The target is the chemotaxis protein CheW from Hyellaceae: MASNLSIKSGETALFYGNAKPAPPDQPSSDSTLAQQQQFLRLNISPETVALLPIKEISEVLNISTEQITPMPYMSPWIMGTHNWQGNILWLIDLGYLIGLQPLGQQVSASSYTAAILQFRFPNSNQAVGVVVNQVGNIERLNINSIQPPSLSPDNKELAKLLQGYWLKSEQELLAVLKPDALVQAISQPKN

The starting binder is a nanobody, numbered sequentially rather than by an antibody scheme: QVQLAESGGGLVQPGGSLRLSCSASGGFSSIILSGWYRQAPGKQRELVASILRGVPTVTNYADSVKGRFTISRDNVEKRVYLEMNNLKPEDTAVYYCNAENKYDDYWGQGTQVTVSS

Backbone model:
Amino acid sequence: MASNLSIKSGETALFYGNAKPAPPDQPSSDSTLAQQQQFLRLNISPETVALLPIKEISEVLNISTEQITPMPYMSPWIMGTHNWQGNILWLIDLGYLIGLQPLGQQVSASSYTAAILQFRFPNSNQAVGVVVNQVGNIERLNINSIQPPSLSPDNKELAKLLQGYWLKSEQELLAVLKPDALVQAISQPKN
Amino acid sequence: QVQLAESGGGLVQPGGSLRLSCSASGGFSSIILSGWYRQAPGKQRELVASILRGVPTVTNYADSVKGRFTISRDNVEKRVYLEMNNLKPEDTAVYYCNAENKYDDYWGQGTQVTVSS
Repeated sequence: MASNLSIKSGETALFYGNAKPAPPDQPSSDSTLAQQQQFLRLNISPETVALLPIKEISEVLNISTEQITPMPYMSPWIMGTHNWQGNILWLIDLGYLIGLQPLGQQVSASSYTAAILQFRFPNSNQAVGVVVNQVGNIERLNINSIQPPSLSPDNKELAKLLQGYWLKSEQELLAVLKPDALVQAISQPKN
Repeated sequence: QVQLAESGGGLVQPGGSLRLSCSASGGFSSIILSGWYRQAPGKQRELVASILRGVPTVTNYADSVKGRFTISRDNVEKRVYLEMNNLKPEDTAVYYCNAENKYDDYWGQGTQVTVSS
């Protein structure tokens, strides 16, 4: 259950962490550029935006439903596969993985955007794409500003998918995804 | 090893236009994120624009240049461009091309842009 990942600007109570976000530990003018990294905004729903580190992305790709080969008997967030540059691209419904409704039940686009993750297994021609309705712009942030997720019984499974949270403004708190956990979602399908 | 080379800087009057170009030797196809940064005297280097590999086009612009500057990536010419329109004196800076692949971060030597009335 991850319906409480609906992250809106300024609504920190939705994270179940109860602790208010701390100020960034120390924005340092001495190392500001070296500690700034770029992240892709993933617009999962109007209320839910997540960030994915650009260093972990191979590219973004528009993909239509007709390009997805369904894989029955896999975990429900696995939409299927696509042939990407001669590789098997596994497509994960990111919203569904985190507990939102499946993309196919939302009012739909005939196409989606996949953010293709770097896949580091030697001798593998497989890749993982996390699929959302739209990607947004690139965010640039100081990595020291990412606050660890608060762990509680209500958000334990969601927290496993997160590096932490970033407070962009008083009204916008963004979840920062952990790419390794997303890759694990295809290697542990559920019956 | 990727090496970046900028061109297109120069002196221009306010309201004028310039097009910066960045070429990458030895690895353009491996570049995932490209961008332009600038540094004015006495100021920190700041991001001007960045562009992610792939479709749809995903970009970022500094607020001060939105609507005036356009970043683009041309995979046929193997170049990243910055079209700068309606230039203002505060755009005066050294402009640096930046490129990232999975492991490494590359910078050009910079090109001077001067906007003077």

Every structure and every verdict on binding here comes from computation, not measurement.

Does I32M/P56N strengthen, weaken or preserve binding relative to the starting nanobody? It weakens it greatly, by this estimate. In the binder, Ile32 of CDR1 rests against target Ile57 and Ser58, and Pro56 of CDR2 against target Thr113. The variant cannot be placed reliably on the target. Asparagine may loosen a loop that proline holds in shape, but the longer methionine could also be responsible. The starting sequence remains the template, the best design so far and the one to which new substitutions are applied.

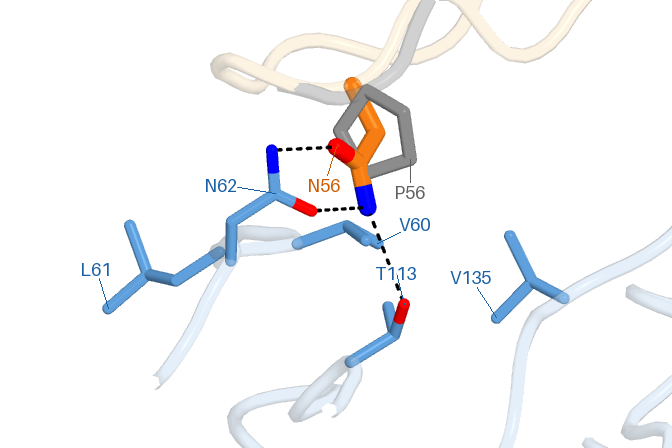
P56N near target Val60, Leu61, Asn62, Thr113 and Val135, with the old side chain gray, the new one orange and target residues blue. Dashes in these pictures mark polar contacts in a single prediction; the text counts only contacts that most of the models share.

Is L52I an upgrade over the template? No, it is a predicted downgrade. The binder's Leu52, in CDR2, sits among target Leu40, Ile54 and Val60. Isoleucine keeps the first two but trades Val60 for Ile138, while binder Lys102 gains a salt bridge to target Glu56. The two side chains are equally large and similarly hydrophobic, so shape probably matters: branching next to the backbone may suit this patch less well. Leu52 stays.

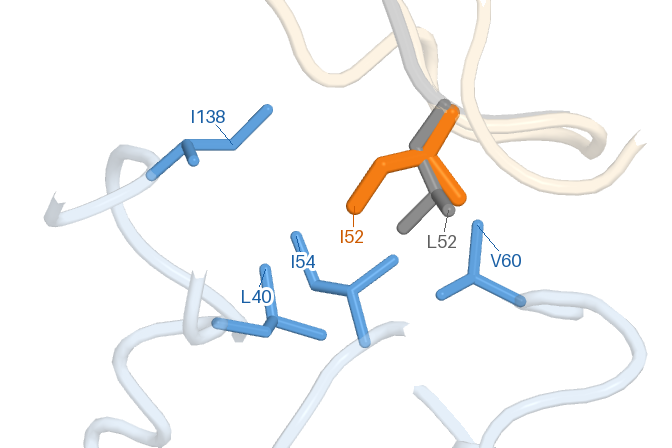
L52I with target Leu40, Ile54, Val60 and Ile138.

Is binding enhanced by the S50P/G54S variant? No, it is predicted to be essentially unaltered. In CDR2, Pro50 replaces serine's hydrogen bond to target Gln38 with packing against Gln38 and Ile138. Ser54 leans on target Val60, where glycine only grazes Glu59 and Val60. Binder Ile32 also reaches target Glu59, and binder Lys102 pairs with target Glu56. However, binder Arg53 and Val55 lose backbone hydrogen bonds to the target strand at Val60 and Leu61. Gains and losses plausibly cancel, and the template is unchanged.

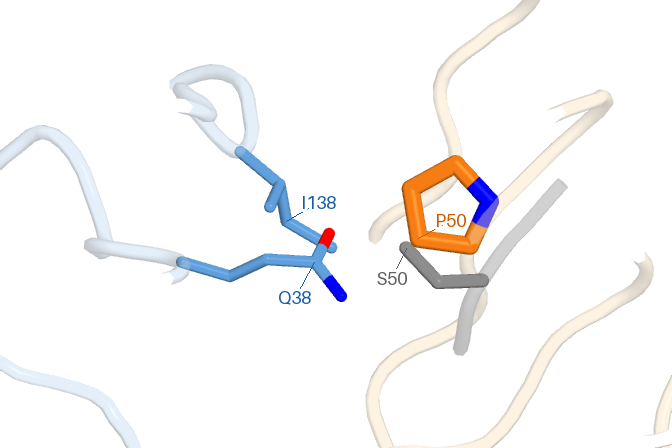
S50P with target Gln38 and Ile138.

Does G54T/T59L damage the interface? Yes, predicted binding suffers badly. The binder's Gly54 lies close to target Glu59 and Val60, and its Thr59, also in CDR2, just brushes target Asn137 and Ile138. The variant has no dependable binding geometry. Glycine permits backbone angles that a branched threonine resists, which could distort the loop, although the leucine's effect cannot be separated out. Both substitutions are dropped.

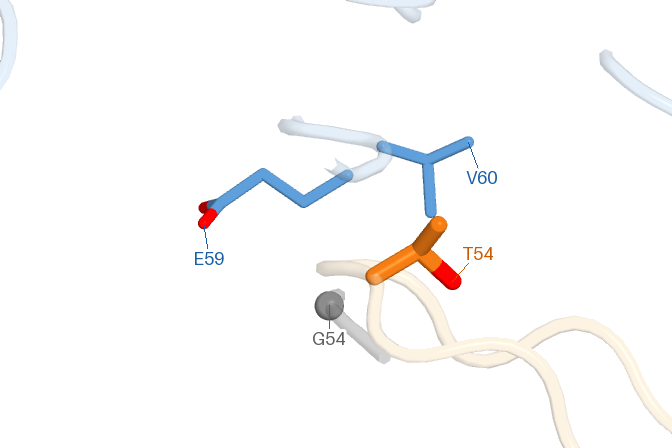
G54T laid onto the template's pose, beside target Glu59 and Val60.

Would you expect L33M/Y103R to improve, impair or maintain binding? It likely impairs it. In CDR1, Leu33 contacts target Gln38 and Ile54; methionine keeps Ile54 but exchanges Gln38 for Ile138. Binder position 103, in CDR3, has no lasting contact as either tyrosine or arginine. Binder Val55 also loses its backbone hydrogen bond to target Leu61. A more flexible side chain at 33 may seat the binder less firmly, though an indirect effect of arginine is possible. The template stands.

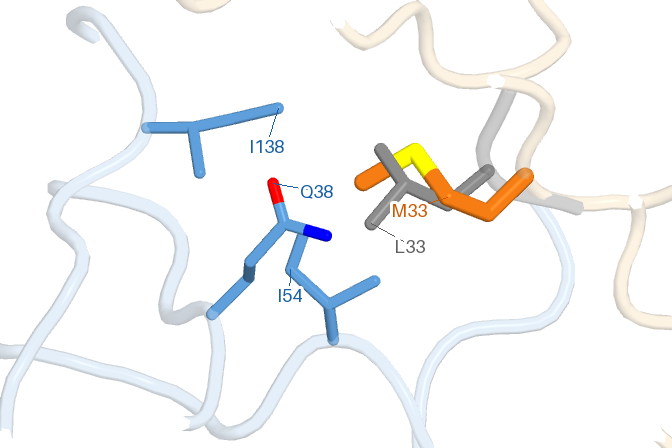
L33M with target Gln38, Ile54 and Ile138.

What is your best estimate of how L33R/S50D affects binding? It is predicted to weaken it severely. The binder's Leu33 lies against target Gln38 and Ile54, and its Ser50 hydrogen-bonds to the same glutamine. With both replaced, no credible complex emerges. Charged groups are costly to strip of water, so placing two beside a largely hydrophobic patch is a plausible cause, though either alone might suffice. Neither is kept.

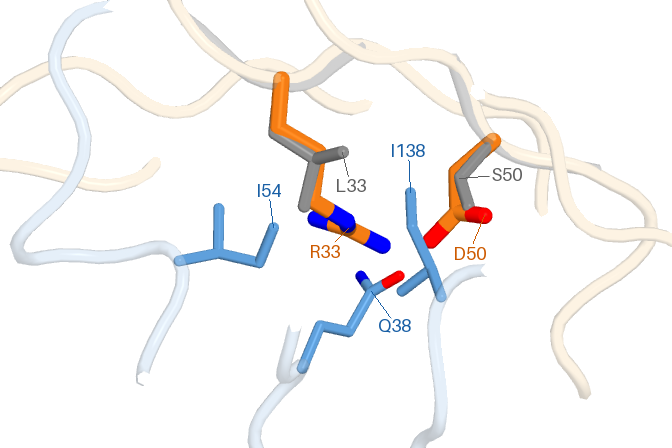
L33R/S50D laid onto the template's pose, with target Gln38, Ile54 and Ile138.

Is G54Y/K102Q an upgrade for binding? No, it is a steep downgrade in the prediction. Tyrosine puts a large ring where the binder's Gly54 skims target Glu59 and Val60. In CDR3, glutamine replaces Lys102, which touches target Gln118 and lies near the like charge of target Arg120. Removing that repulsion might seem helpful, yet the variant finds no reliable placement. Crowding in CDR2, loss of the lysine, or both could be responsible. The template is retained.

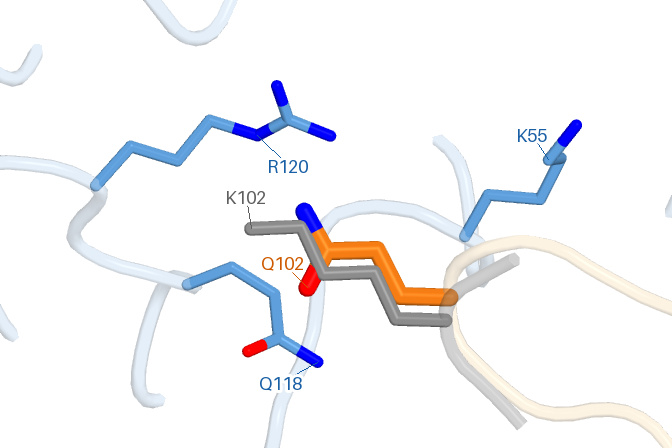
K102Q laid onto the template's pose, near target Lys55, Gln118 and Arg120.

Does T57S enhance binding? No, predicted binding is diminished. Neither threonine nor serine at this CDR2 position holds a steady contact with the target, so local contacts do not explain the result. Elsewhere, binder Glu100 gains a hydrogen bond to target Gln38 as binder Ser50 loses its own. The binder also gives up Val55's backbone bond to target Leu61 and Pro56's contact with target Thr113. Threonine's methyl group may help shape the loop, and Thr57 stays.

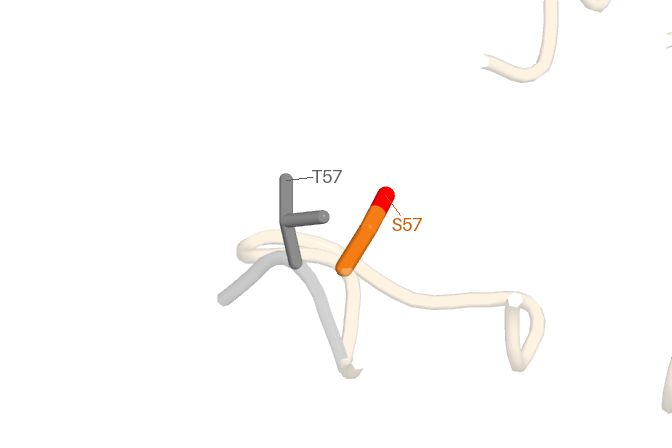
T57S, with no target residue close enough to be drawn.

Can you tell whether I32P/Y103F damages the interface? It likely benefits binding instead. In CDR1, proline meets target Ile57 and Ser58 just as isoleucine does, and in CDR3 phenylalanine makes no more contact than tyrosine. The binder does shift, letting its Lys102 and Asp105 form salt bridges with target Glu56 and Lys55, respectively. In exchange, binder Leu33 leaves target Gln38, binder Val55 loses its backbone bond to target Leu61, and binder Pro56 eases off target Thr113. Proline may stiffen CDR1 usefully, but neither substitution can be credited alone. This design becomes the template.

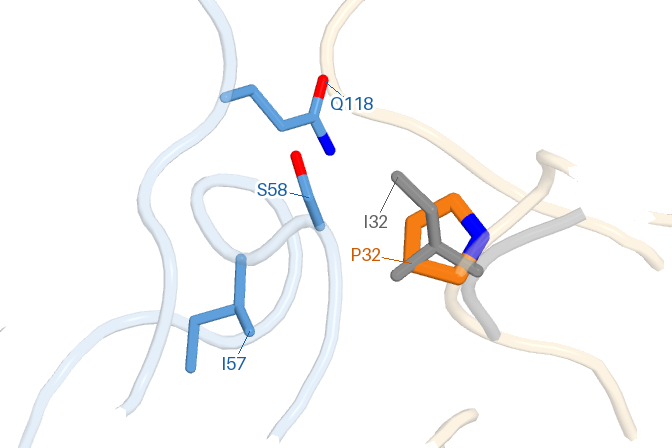
I32P with the old binder laid onto the new pose, near target Ile57, Ser58 and Gln118.

Is G54S/K102Q likely to improve, impair or maintain binding? It likely impairs it, by a wide margin. Binder Gln102 keeps lysine's backbone bond to target Lys55 and its packing against Glu56, but loses the Glu56 salt bridge and a hydrogen bond to Gln118. Binder Ser54 gains packing and a hydrogen bond at target Val60, and binder Phe103 reaches target Arg120. Yet as the binder moves, its Arg53 leaves target Glu59, and both Arg53 and Val55 lose their backbone bonds to target Val60. Those backbone bonds also vanish in S50P/G54S, suggesting that serine disturbs the pairing. That design holds its ground, so losing lysine may add to the cost here. The template is unchanged.

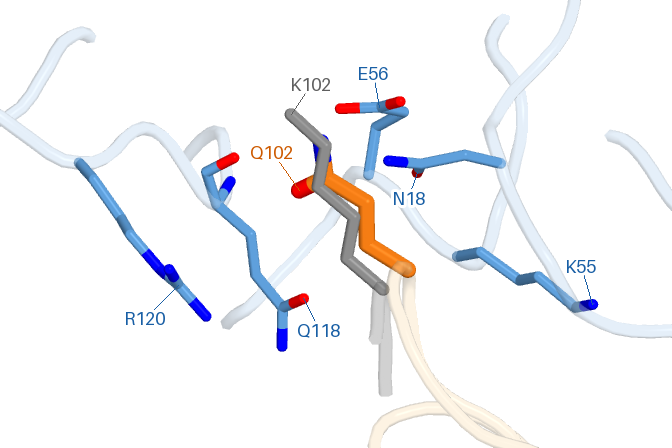
K102Q with target Asn18, Lys55, Glu56, Gln118 and Arg120.

Does L52N strengthen, weaken or preserve binding? It weakens it, by this estimate. In this template, the binder's Leu52 presses against target Ile57 and Val60. Asparagine makes only glancing contact with target Ile54, Val60 and Ile138. The binder repositions, bringing its Pro32 onto target Lys55 and its Leu33 back to target Gln38. A polar amide is probably a poor filler for this greasy patch, and together with L52I the result suggests that both shape and hydrophobicity count. Leucine is kept.

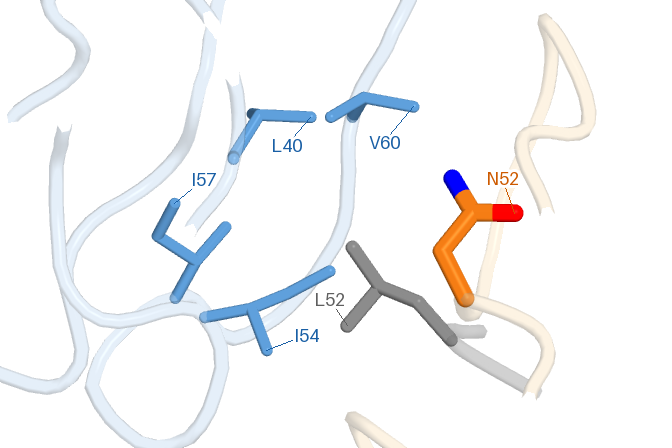
L52N with target Leu40, Ile54, Ile57 and Val60.

Is R53Q/P56V an upgrade over the template? No, it is predicted to be a major downgrade. In CDR2, Arg53 lies along target Glu59 and hydrogen-bonds to the backbone at Ser58 and Val60. Binder Pro56 lightly touches target Val60, Asn62, Thr113 and Val135. The variant yields no trustworthy complex. Glutamine removes a positive charge beside an acidic residue, while valine removes proline's backbone constraint, and either could unsettle the loop. Both are discarded.

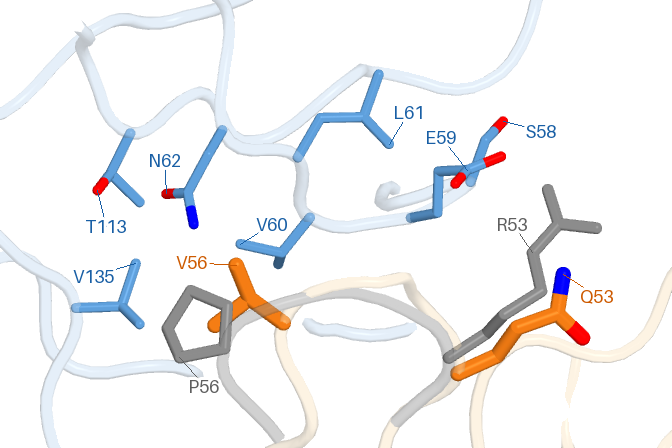
R53Q/P56V with target Ser58, Glu59, Val60, Leu61, Asn62, Thr113 and Val135.

Is binding enhanced by G54K/K102S? No, it is sharply diminished in the model, with no convincing bound arrangement. A long lysine replaces the binder's Gly54 beside target Glu59 and Val60, while a short serine cannot reproduce binder Lys102's salt bridge to target Glu56. Every design that replaces Lys102 also replaces Gly54, so their contributions remain entangled. The template keeps both residues.

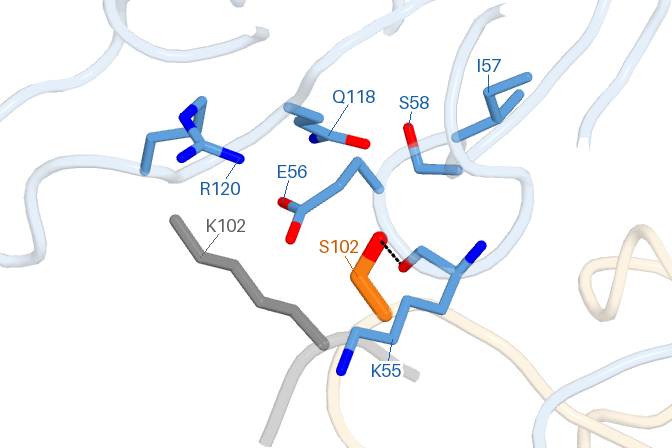
K102S with target Lys55, Glu56, Ile57, Ser58, Gln118 and Arg120.

Would D105N damage the interface? No, binding likely holds. Asp105 in CDR3 forms a salt bridge with target Lys55, whereas neutral asparagine has no persistent contact, and the binder shifts. The bridge seems dispensable, perhaps because water competes well for these charges. With no predicted gain, the template retains Asp105.

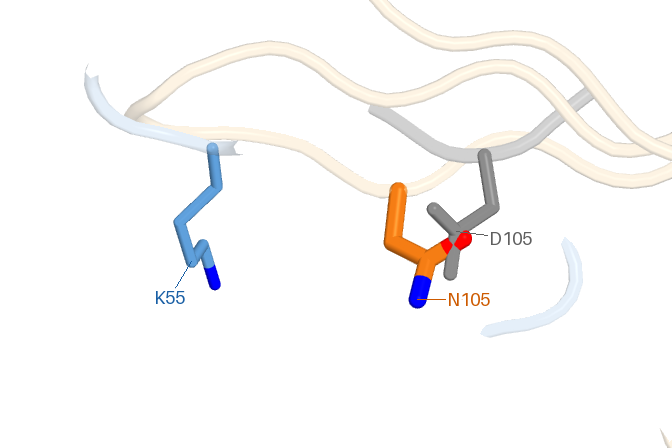
D105N with target Lys55.

Do you expect V55S to improve, impair or maintain binding? It likely improves it. The binder's Val55, in CDR2, makes backbone hydrogen bonds with target Val60 and Asn62. Serine keeps both and restores the link to Leu61. As the binder resettles, its Thr59 also pairs backbone to backbone with target Ile138. Because these gains involve the main chain, a small, neutral, unbranched residue probably lets the loop align better with the target's strands. V55S joins the template.

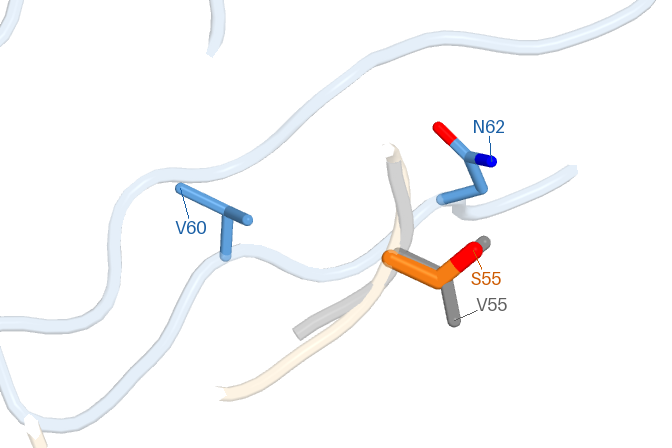
V55S with target Val60 and Asn62.

By your best estimate, does S50L/R53K strengthen, weaken or preserve binding? The prediction is that it strengthens it. In CDR2, Leu50 trades serine's hydrogen bond to target Gln38 for packing against Gln38 and Ile138. Binder Lys53 preserves what arginine offers in this template: packing and a salt bridge with target Glu59, and a backbone bond to Val60. Framework Asn60 of the binder gains a hydrogen bond to the backbone of target Ile138, while binder Pro32 leaves target Ile57 and the Asp105 bridge to target Lys55 disappears. Added hydrophobic contact at 50 is a plausible explanation, though neither substitution is tested alone. Both enter the template.

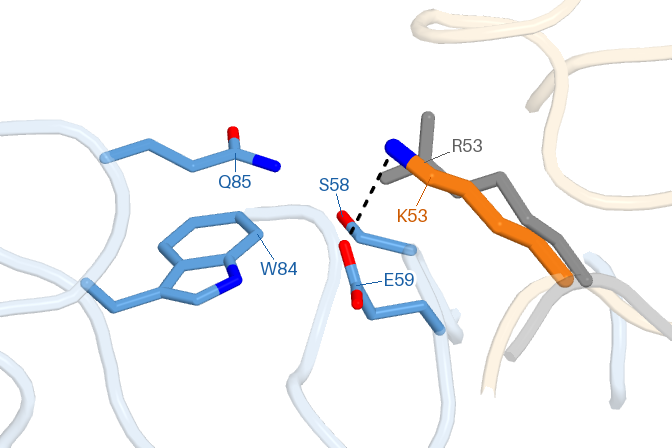
R53K with target Ser58, Glu59, Trp84 and Gln85.

Is T59D an upgrade for binding? No, it is a large predicted downgrade. The backbone of the binder's Thr59 hydrogen-bonds to target Asn137 and Ile138, and aspartate retains only the Asn137 bond. The binder moves: its Leu52 comes off target Val60, and its Ser55 now lies against Val60 but loses backbone bonds to Val60 and Leu61. Threonine favors an extended backbone more than aspartate does, so the substitution may disrupt strand pairing along CDR2. Thr59 stays.

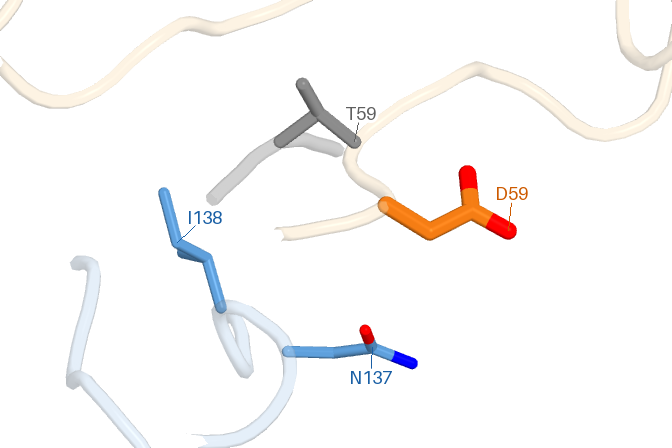
T59D with target Asn137 and Ile138.

Does the L50T/S55D variant enhance binding? No, binding is predicted to diminish. Binder Thr50 hydrogen-bonds to target Gln38 and touches it, but lacks leucine's contact with Ile138. Binder Asp55 merely rests on target Val60, without serine's backbone bonds to Val60, Leu61 and Asn62. In the shifted complex, binder Leu52 loses target Val60, and binder Val58 loses target Leu40 and Asn137. Reduced packing and broken strand pairing could each contribute, and neither substitution is adopted.

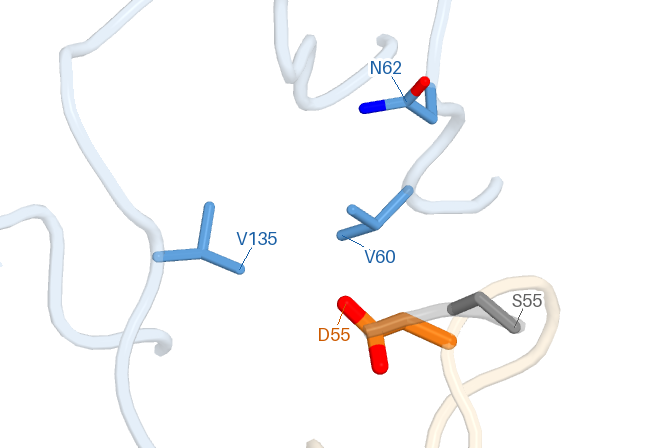
S55D with target Val60, Asn62 and Val135.

The best design overall carries I32P/S50L/R53K/V55S/Y103F. It is predicted to bind far better than the starting nanobody, through a confidently modelled interface.

Its sequence is: QVQLAESGGGLVQPGGSLRLSCSASGGFSSIPLSGWYRQAPGKQRELVALILKGSPTVTNYADSVKGRFTISRDNVEKRVYLEMNNLKPEDTAVYYCNAENKFDDYWGQGTQVTVSS

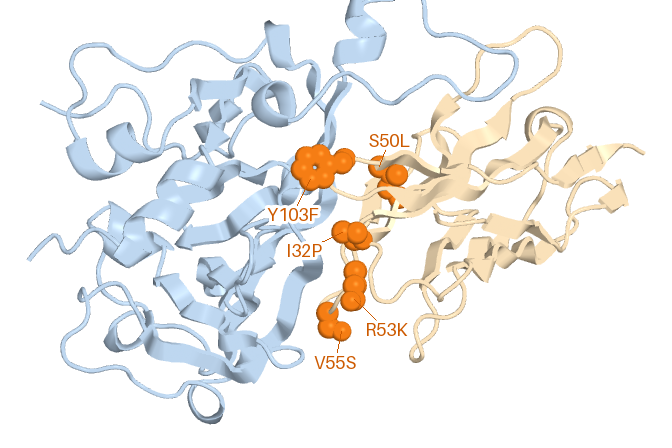
The whole final complex, with the target pale blue, the binder pale orange and side chains that differ from the start shown as orange spheres.

The predictions favor a binder whose CDR2 pairs with two stretches of target backbone. Binder Lys53 and a small, neutral Ser55 engage target Val60 to Asn62, while binder Thr59 and Asn60 engage target Asn137 and Ile138. Gly54, Pro56 and Thr57 appear to support that loop shape, though only Thr57 is tested alone.

The target surface formed by Gln38, Leu40, Ile54, Val60 and Ile138 is best covered by hydrophobic side chains: leucines at binder positions 33, 50 and 52, and valine at 58. Around it, the favored design puts Pro32 against target Ser58, Leu47 against target Arg140, and positive charges at 53 and 102 opposite target Glu59 and Glu56. The salt bridge from binder Asp105 appears optional.

The predictions argue against isoleucine or asparagine at 52, serine at 57 and aspartate at 59. On the weaker evidence of paired substitutions, they also discourage charges at 33, 50 or 55, bulk at 54, and giving up Pro56 or the positive charges at 53 and 102.